# Antibody Fv design against a Nitrobacteraceae phage-related protein

Target, a phage-related protein from Nitrobacteraceae: MWTYRCYDDGGSLNLWQRWYDATTTAQGSHSSVFDNLEGRDVWKKPYSDILDKKNKIIEIRLTDAAKIEWRVLGFYGTARREFIVVAICNHKQKVYDPADVKKTAVKRKKEIEANPKKALACVRPT

Starting Fv, numbered sequentially along each chain: VH: EVQLVESGGGLIQPGGSLRLSCAASGFTLDKYEMSWVRQAPGKGLEWVSVIDQRGFTYYADSVKGRFTISRDNSKNTLYLQMSSLRAEDTAVYYCARIESPFSMYWGQGTMVTVSS VL: DIQMTQSPFTLSASVGDRVTITCRASQSVGKDLNWYQQKPGKAPKLLIYAASKLESGVPSRFSGSESGTDFTLTISSLQPEDFATYYCQQSKFYVQTFGQGTKVEIK

Folding the sequences together gives this model.
Amino acid sequence: MWTYRCYDDGGSLNLWQRWYDATTTAQGSHSSVFDNLEGRDVWKKPYSDILDKKNKIIEIRLTDAAKIEWRVLGFYGTARREFIVVAICNHKQKVYDPADVKKTAVKRKKEIEANPKKALACVRPT
Amino acid sequence: EVQLVESGGGLIQPGGSLRLSCAASGFTLDKYEMSWVRQAPGKGLEWVSVIDQRGFTYYADSVKGRFTISRDNSKNTLYLQMSSLRAEDTAVYYCARIESPFSMYWGQGTMVTVSS
Amino acid sequence: DIQMTQSPFTLSASVGDRVTITCRASQSVGKDLNWYQQKPGKAPKLLIYAASKLESGVPSRFSGSESGTDFTLTISSLQPEDFATYYCQQSKFYVQTFGQGTKVEIK
Repeated sequence: MWTYRCYDDGGSLNLWQRWYDATTTAQGSHSSVFDNLEGRDVWKKPYSDILDKKNKIIEIRLTDAAKIEWRVLGFYGTARREFIVVAICNHKQKVYDPADVKKTAVKRKKEIEANPKKALACVRPT
Repeated sequence: EVQLVESGGGLIQPGGSLRLSCAASGFTLDKYEMSWVRQAPGKGLEWVSVIDQRGFTYYADSVKGRFTISRDNSKNTLYLQMSSLRAEDTAVYYCARIESPFSMYWGQGTMVTVSS
Repeated sequence: DIQMTQSPFTLSASVGDRVTITCRASQSVGKDLNWYQQKPGKAPKLLIYAASKLESGVPSRFSGSESGTDFTLTISSLQPEDFATYYCQQSKFYVQTFGQGTKVEIK
């Protein structure tokens, strides 16, 4: 069973749940992608890829009903089948929005590595 | 038939370097997480290192900075590059394939002796 | 790192005895706990994976169970070929750890 933590950006809901609730057009494809990934021990293409090999940042890919390409960014935990969500962005014509989201993900990973309390337990949005 | 054959062990002086090999047959090496585990004479098993399918590596604290796990997919071979060897590194070194769910399929081991 | 505390270190038993070996994890590992048998000069052999699942080809006299962070290997009726050293191993984390081993000897 996969478990999750989410970067604590101070919101009353975790960043993943906030995005999910705000992005109803993505909820169907999000469920389909994560149902597939959670059936596996190793996440691979087409739903997952390495975004930053040096810093080991992983992207999870999904396309919503409005044809917006979303990326859930994170990294694997020290426990097997653990994924830590640090940012969510969209991706259009090979460009990420926000443009600095890769730097944000790396910064948040380093913050969590320095202080594990910067990531709180979360559950996959449903 | 799945086989793991370790080689490259031997006698080396403290501070020396040695590269262990693990030749895999019967499966494609980069489709599996692969591990090294060692056992000092008369002692228990000690996990050393792992490389996962994505190429991510992890090390026991006792070997961090001195040992490097790697693989060569064209030769279907796993490596352990050991440097700055110490007497406490003396052990039989086992190659292991990580199964699903996360148990080990073991090779037969190769002996490394670090002695002056 | 997670510690695996195995007991006893040495166990003397007779053929036909019921043998119980325990392993305690310093924190939760879920069901990601394996048991291995090792004979002198040989590589370890998997007996039990996922805390309680019997590996193919392993006799049914071997069983594993768990309660919280406590794990047990049981041999229901010890056979001559079962005199060996047994190790538990947690596989929940990429940094894996073994118990120190239990040697089962002839009484």

Nothing here is measured: all structures and effects on binding come from computation.

## 1. Heavy-chain 53, 54 and 100

The heavy chain takes glycine in place of Gln53, histidine in place of Arg54 and glycine in place of Ser100. Predicted affinity goes down from the starting design, which remains the incumbent.

His54 keeps arginine's hydrogen bond to target Tyr76, adds one to the Trp43 backbone and reaches Ile50. The glycines, however, give up Gln53's packing against target Val42 and Ser100's hydrogen bond to Asp41, losses that may outweigh the gains.

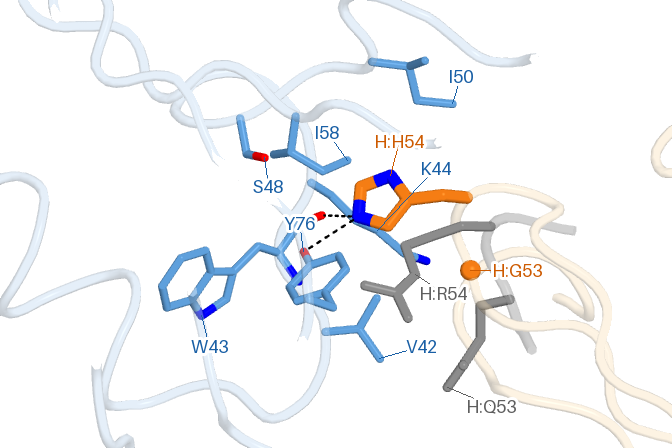
Heavy-chain Arg54 to histidine and Gln53 to glycine near target Val42, Trp43, Ile50 and Tyr76, with old side chains gray, new ones orange and target residues blue. Only one of the repeated predictions is pictured each time, with dashes for its possible hydrogen bonds; some don't hold up in repeat predictions, and the text doesn't count them.

## 2. Heavy-chain 33 and 56

With heavy-chain glutamine in place of Glu33 and tyrosine in place of Phe56, the binder is expected to bind less avidly.

Glu33's salt bridge to target Arg80 becomes a neutral hydrogen bond. In CDR-H2, Phe56 lies against target Ile50, Lys56, Ile58 and Tyr76, whereas tyrosine keeps only Lys56, perhaps because its hydroxyl suits this largely nonpolar patch poorly. Hydrogen bonds to target Tyr76 and Asp41 also disappear.

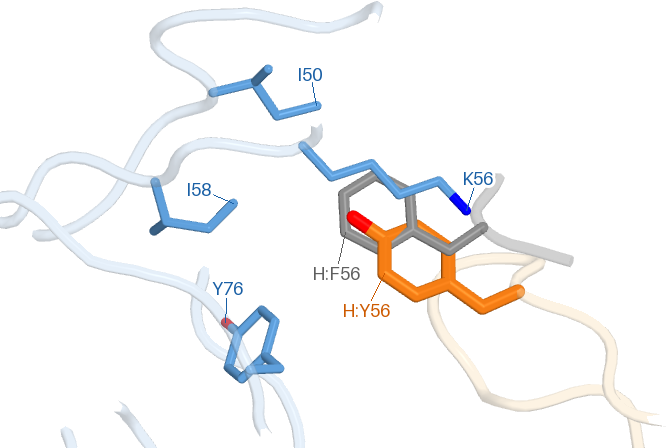
Heavy-chain Phe56 to tyrosine, with target Ile50, Lys56, Ile58 and Tyr76.

## 3. Heavy-chain 53 and 101

The mutant with heavy-chain glycine in place of Gln53 and aspartate in place of Pro101 probably binds less strongly, by prediction.

Glycine again only grazes target Val42. Neither residue at 101 makes lasting contact, but removing proline could loosen CDR-H3. Consistent with that, neighbouring Ser100 loses its hydrogen bond to target Asp41. Heavy-chain Arg54 also loses its bond to target Tyr76.

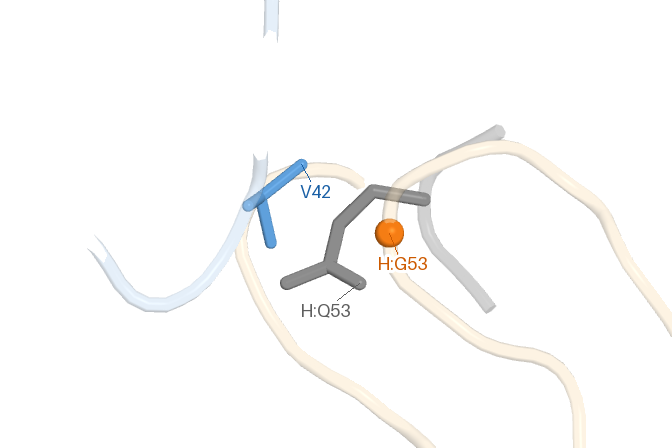
Heavy-chain Gln53 to glycine, beside target Val42.

## 4. Heavy-chain 54 and 99, light-chain 93

This mutant has heavy-chain histidine in place of Arg54 and serine in place of Glu99, plus light-chain tyrosine in place of Phe93. Predicted affinity goes up, making it the incumbent.

His54 retains the hydrogen bond to target Tyr76 and adds ring packing against Ile50, this time with heavy-chain Gln53 and Ser100 intact. Tyr93 covers target Thr78 and Ala79 as phenylalanine does, and position 99 stays out of steady contact. Histidine makes the visible difference, but no swap is isolated.

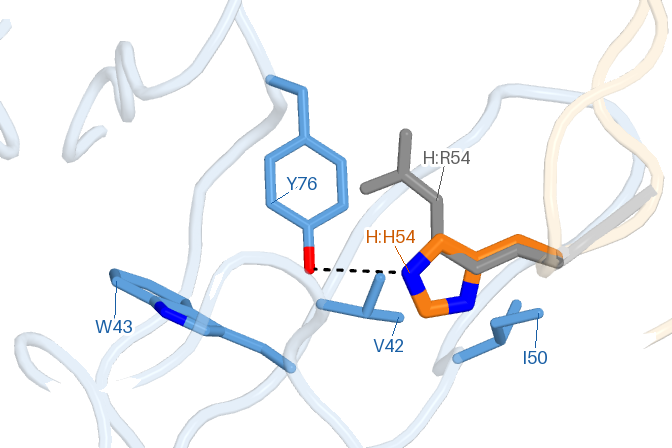
Heavy-chain Arg54 to histidine, with target Val42, Trp43, Ile50 and Tyr76.

## 5. Heavy-chain 56, 100 and 102

With heavy-chain aspartate in place of Phe56, arginine in place of Ser100 and tryptophan in place of Phe102, the model suggests less avid binding than the incumbent's.

Asp56 forms a salt bridge with target Lys56 but abandons Ile50, Ile58 and Tyr76. Arg100 pairs with target Asp41, yet brings positive charge close to Arg81. Trp102 keeps phenylalanine's contacts with target Arg80 and Arg81 and adds Asp41. The new ion pairs apparently cannot offset the lost packing and the repulsion.

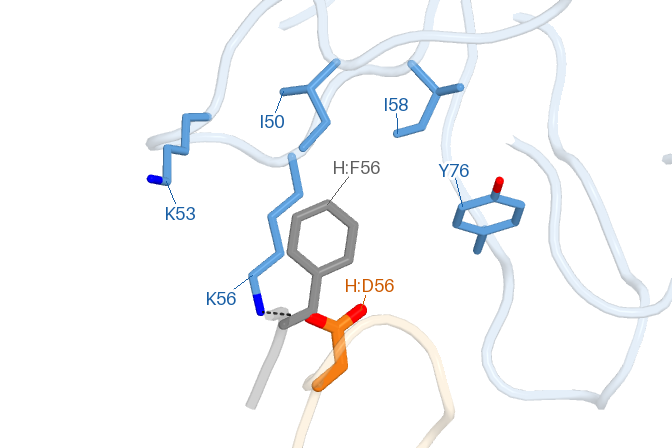
Heavy-chain Phe56 to aspartate, with target Ile50, Lys56, Ile58 and Tyr76.

## 6. Heavy-chain 58 and 102

The mutant carrying heavy-chain phenylalanine in place of Tyr58 and asparagine in place of Phe102 is predicted to bind less strongly.

Position 58 loses only a glancing contact with target Lys56. In CDR-H3, Phe102 rests against target Arg80 and Arg81, while asparagine reaches just Arg80. Aromatic rings pair well with arginine side chains, so the small amide is plausibly a poorer partner.

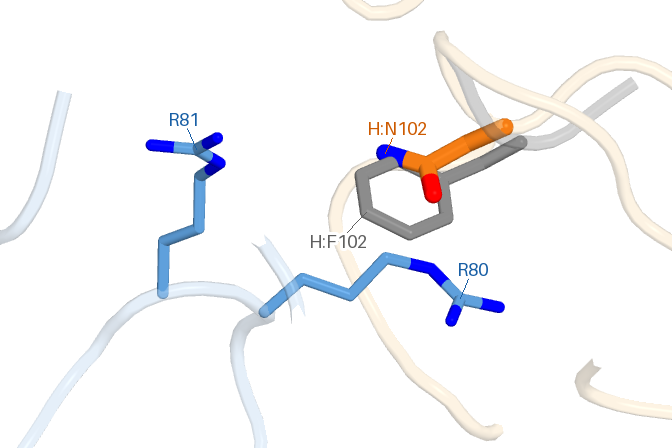
Heavy-chain Phe102 to asparagine, beside target Arg80 and Arg81.

## 7. Heavy-chain 54 and 56

The heavy chain takes phenylalanine in place of His54 and proline in place of Phe56. Predicted affinity drops sharply.

The model finds no reliable placement for this mutant, so its contacts cannot be read. Phenylalanine cannot make histidine's hydrogen bond to target Tyr76, and proline removes the ring that covers Ile50 and Ile58 and may distort CDR-H2.

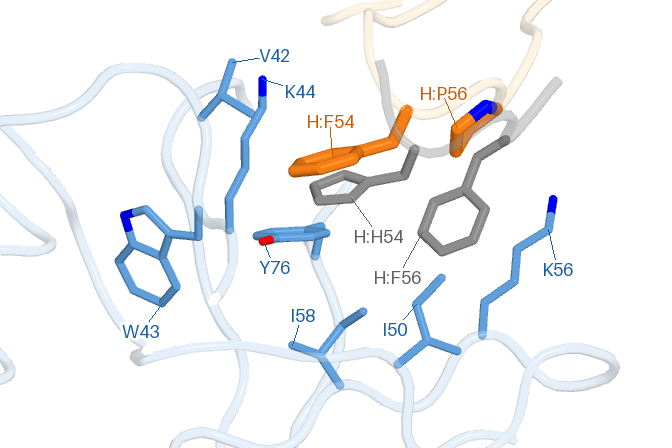
Heavy-chain His54 to phenylalanine and Phe56 to proline, with target Ile50, Lys56, Ile58 and Tyr76.

## 8. Heavy-chain 33 and 56

With heavy-chain phenylalanine in place of Glu33 and tryptophan in place of Phe56, binding may well be less avid, according to the model.

Trp56 touches the same target residues as Phe56. Phe33 meets target Val42 but forfeits the salt bridge to Arg80, which now pairs with light-chain Asp32. Heavy-chain Ser100 loses its bond to target Asp41. Losing Glu33 is a plausible cost, though tryptophan's bulk could contribute.

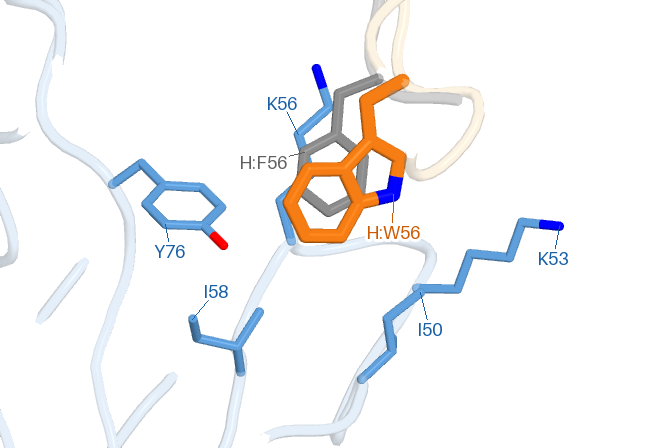
Heavy-chain Phe56 to tryptophan, with target Ile50, Lys56, Ile58 and Tyr76.

## 9. Heavy-chain 31 and 54

The mutant with heavy-chain aspartate in place of Lys31 and isoleucine in place of His54 is predicted to bind more strongly, and becomes the incumbent.

Lys31 in CDR-H1 sits near the like-charged target Lys44. Aspartate removes that repulsion while making only slight contact. Ile54 gives up target Tyr76, hydrogen bond included, and nestles against Val42, Lys44 and Ile50. Charge relief, nonpolar fit or both could explain the gain.

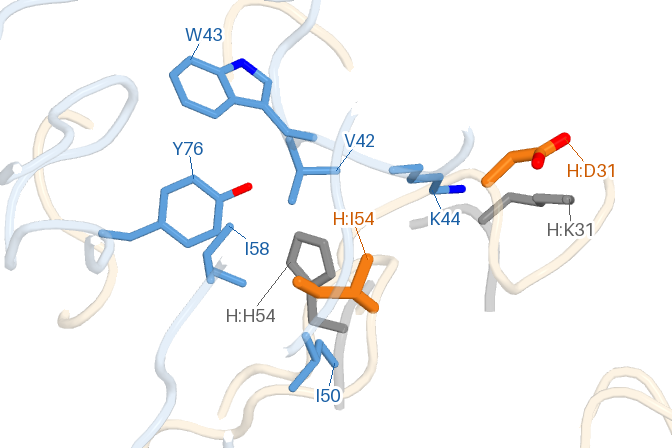
Heavy-chain His54 to isoleucine and Lys31 to aspartate, with target Val42, Lys44, Ile50 and Tyr76.

## 10. Heavy-chain 52, light-chain 96

This mutant has heavy-chain isoleucine in place of Asp52 and light-chain methionine in place of Gln96. Predicted affinity rises, and it takes over as incumbent.

Asp52 has no steady target contact, and isoleucine only brushes target Val42. Met96, like glutamine, skims target Arg80. These contacts do not explain the gain, though nonpolar side chains may be cheaper to shield from water.

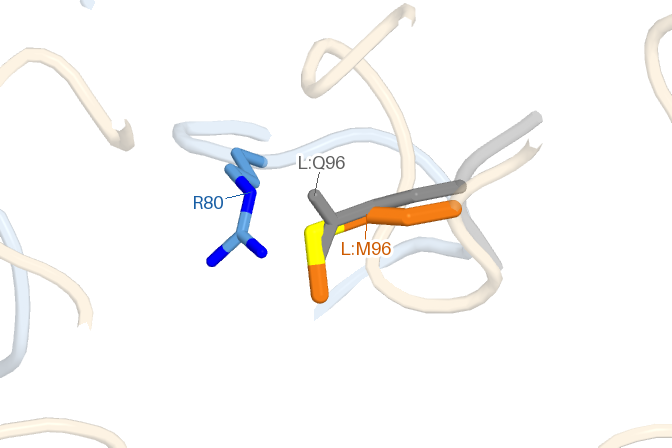
Light-chain Gln96 to methionine, beside target Arg80.

## 11. Heavy-chain 56, light-chain 93

With heavy-chain isoleucine in place of Phe56 and light-chain glutamine in place of Tyr93, the binder is expected to bind far less avidly.

Ile56 keeps target Lys56 and Tyr76 but misses Ile50 and Ile58, suggesting that being nonpolar is not enough here. In CDR-L3, Gln93 keeps target Thr78 but loses Ala79. Packing thins on both chains at once.

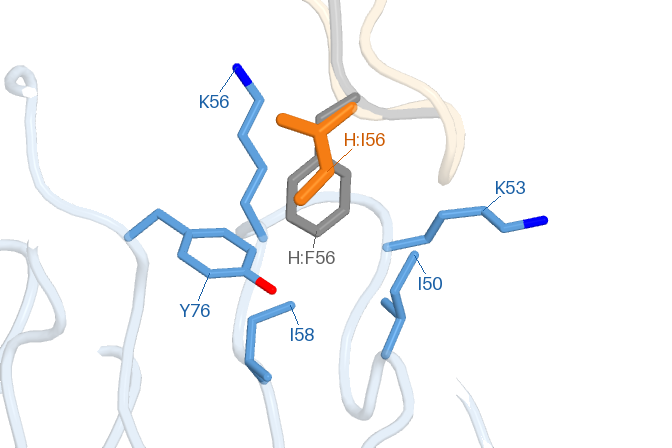
Heavy-chain Phe56 to isoleucine, with target Ile50, Lys56, Ile58 and Tyr76.

## 12. Heavy-chain 54, light-chain 91

The mutant with heavy-chain phenylalanine in place of Ile54 and light-chain threonine in place of Ser91 probably binds less strongly, as modelled.

Thr91 preserves the backbone hydrogen bond to target Arg80. Phe54 leaves target Val42 for a broader surface including Trp43, Ile58 and Tyr76, and the binder shifts. Heavy-chain Asp30 and Asp31 gain salt bridges to target Lys44, but Thr57 and Ser100 lose their hydrogen bonds to target Lys56 and Asp41. The ring may be too bulky for the incumbent's arrangement.

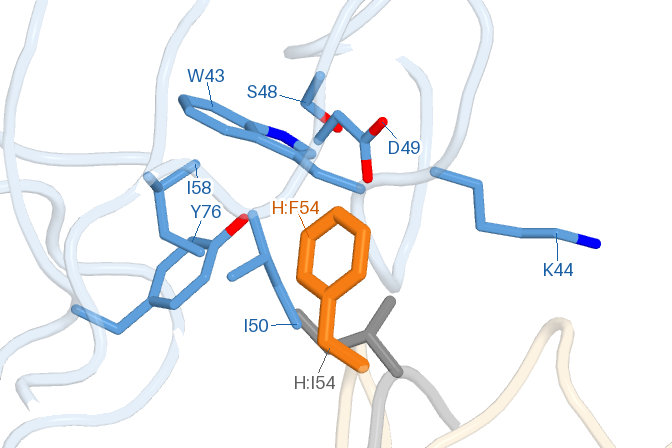
Heavy-chain Ile54 to phenylalanine, with target Trp43, Lys44, Ile50, Ile58 and Tyr76.

## 13. Heavy-chain 55, light-chain 93

This mutant has heavy-chain tyrosine in place of Gly55 and light-chain methionine in place of Tyr93. Predicted affinity falls steeply.

Gly55 hardly meets target Lys53, whereas tyrosine leans on it and Ile50. Met93 keeps target Thr78 and Ala79 and adds a backbone hydrogen bond to Arg80. However, heavy-chain Gln53, Ile54 and Thr57 lose contacts with target Lys44, Val42 and Lys56, respectively. CDR-H2 may need glycine's flexibility, although the missing light-chain ring could also matter.

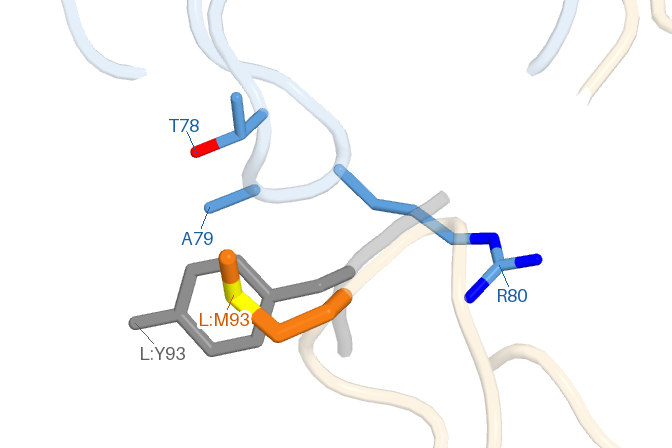
Light-chain Tyr93 to methionine, with target Thr78, Ala79 and Arg80.

## 14. Heavy-chain 102, light-chain 94

With heavy-chain lysine in place of Phe102 and light-chain asparagine in place of Tyr94, the binder is predicted to bind much less avidly.

Both original rings lie against target Arg80. Lys102 still touches it, but brings a like charge and loses target Asp41, as does heavy-chain Ser100. Asn94 keeps the backbone pairing with target Thr78 and bonds to the Gly77 backbone, but leaves Arg80. Stripping that arginine of its aromatic neighbours is the likely cost.

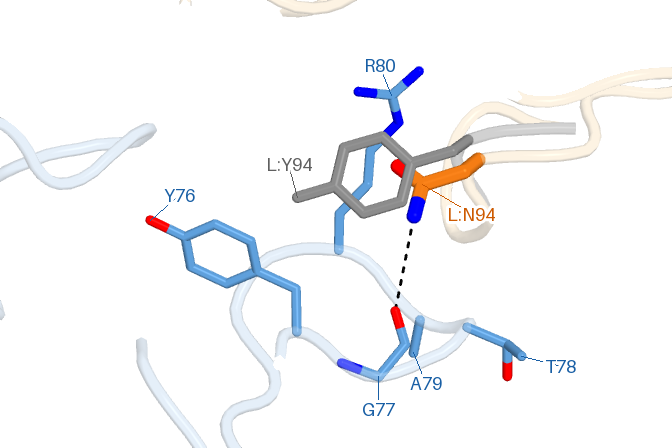
Light-chain Tyr94 to asparagine, with target Gly77, Thr78, Ala79 and Arg80.

## What the target wants

The best design is mutant 10, with a confidently modelled interface and far better predicted binding than the start. It carries heavy-chain Asp31, Ile52, Ile54 and Ser99 and light-chain Tyr93 and Met96.

Final sequence: VH: EVQLVESGGGLIQPGGSLRLSCAASGFTLDDYEMSWVRQAPGKGLEWVSVIIQIGFTYYADSVKGRFTISRDNSKNTLYLQMSSLRAEDTAVYYCARISSPFSMYWGQGTMVTVSS VL: DIQMTQSPFTLSASVGDRVTITCRASQSVGKDLNWYQQKPGKAPKLLIYAASKLESGVPSRFSGSESGTDFTLTISSLQPEDFATYYCQQSKYYVMTFGQGTKVEIK

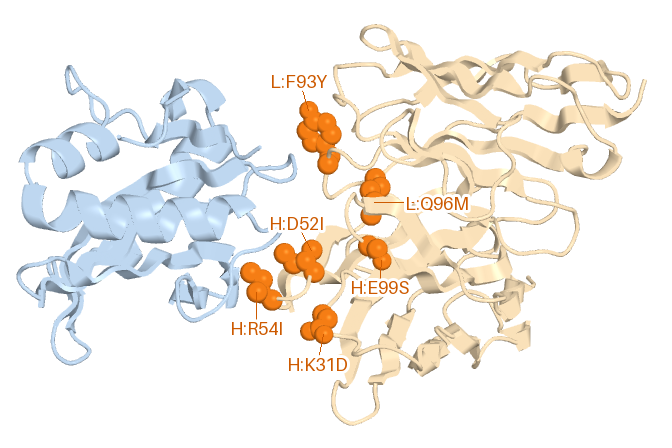
The final complex, with the target pale blue, the binder pale orange and side chains that differ from the start as orange spheres.

Since swaps come in groups, each preference is an inference. Around target Arg80, the predictions favor an acid at heavy-chain 33 and aromatic rings at heavy-chain 102 and light-chain 94. Light-chain 91, 92 and 94 supply backbone hydrogen bonds to the target's Thr78–Arg80 loop, with an aromatic at 93 covering Thr78 and Ala79.

In the heavy chain, they favor phenylalanine at 56 for target Ile50, Lys56, Ile58 and Tyr76, and a compact nonpolar residue at 54 for Val42 and Ile50. Gln53 against target Val42, a flexible Gly55 and Ser100 bonded to target Asp41 all appear worth keeping.

The predictions disfavor positive charge near target Lys44, Arg80 or Arg81, bulky rings at heavy-chain 54 or 55, and new polar contacts bought at the expense of aromatic packing.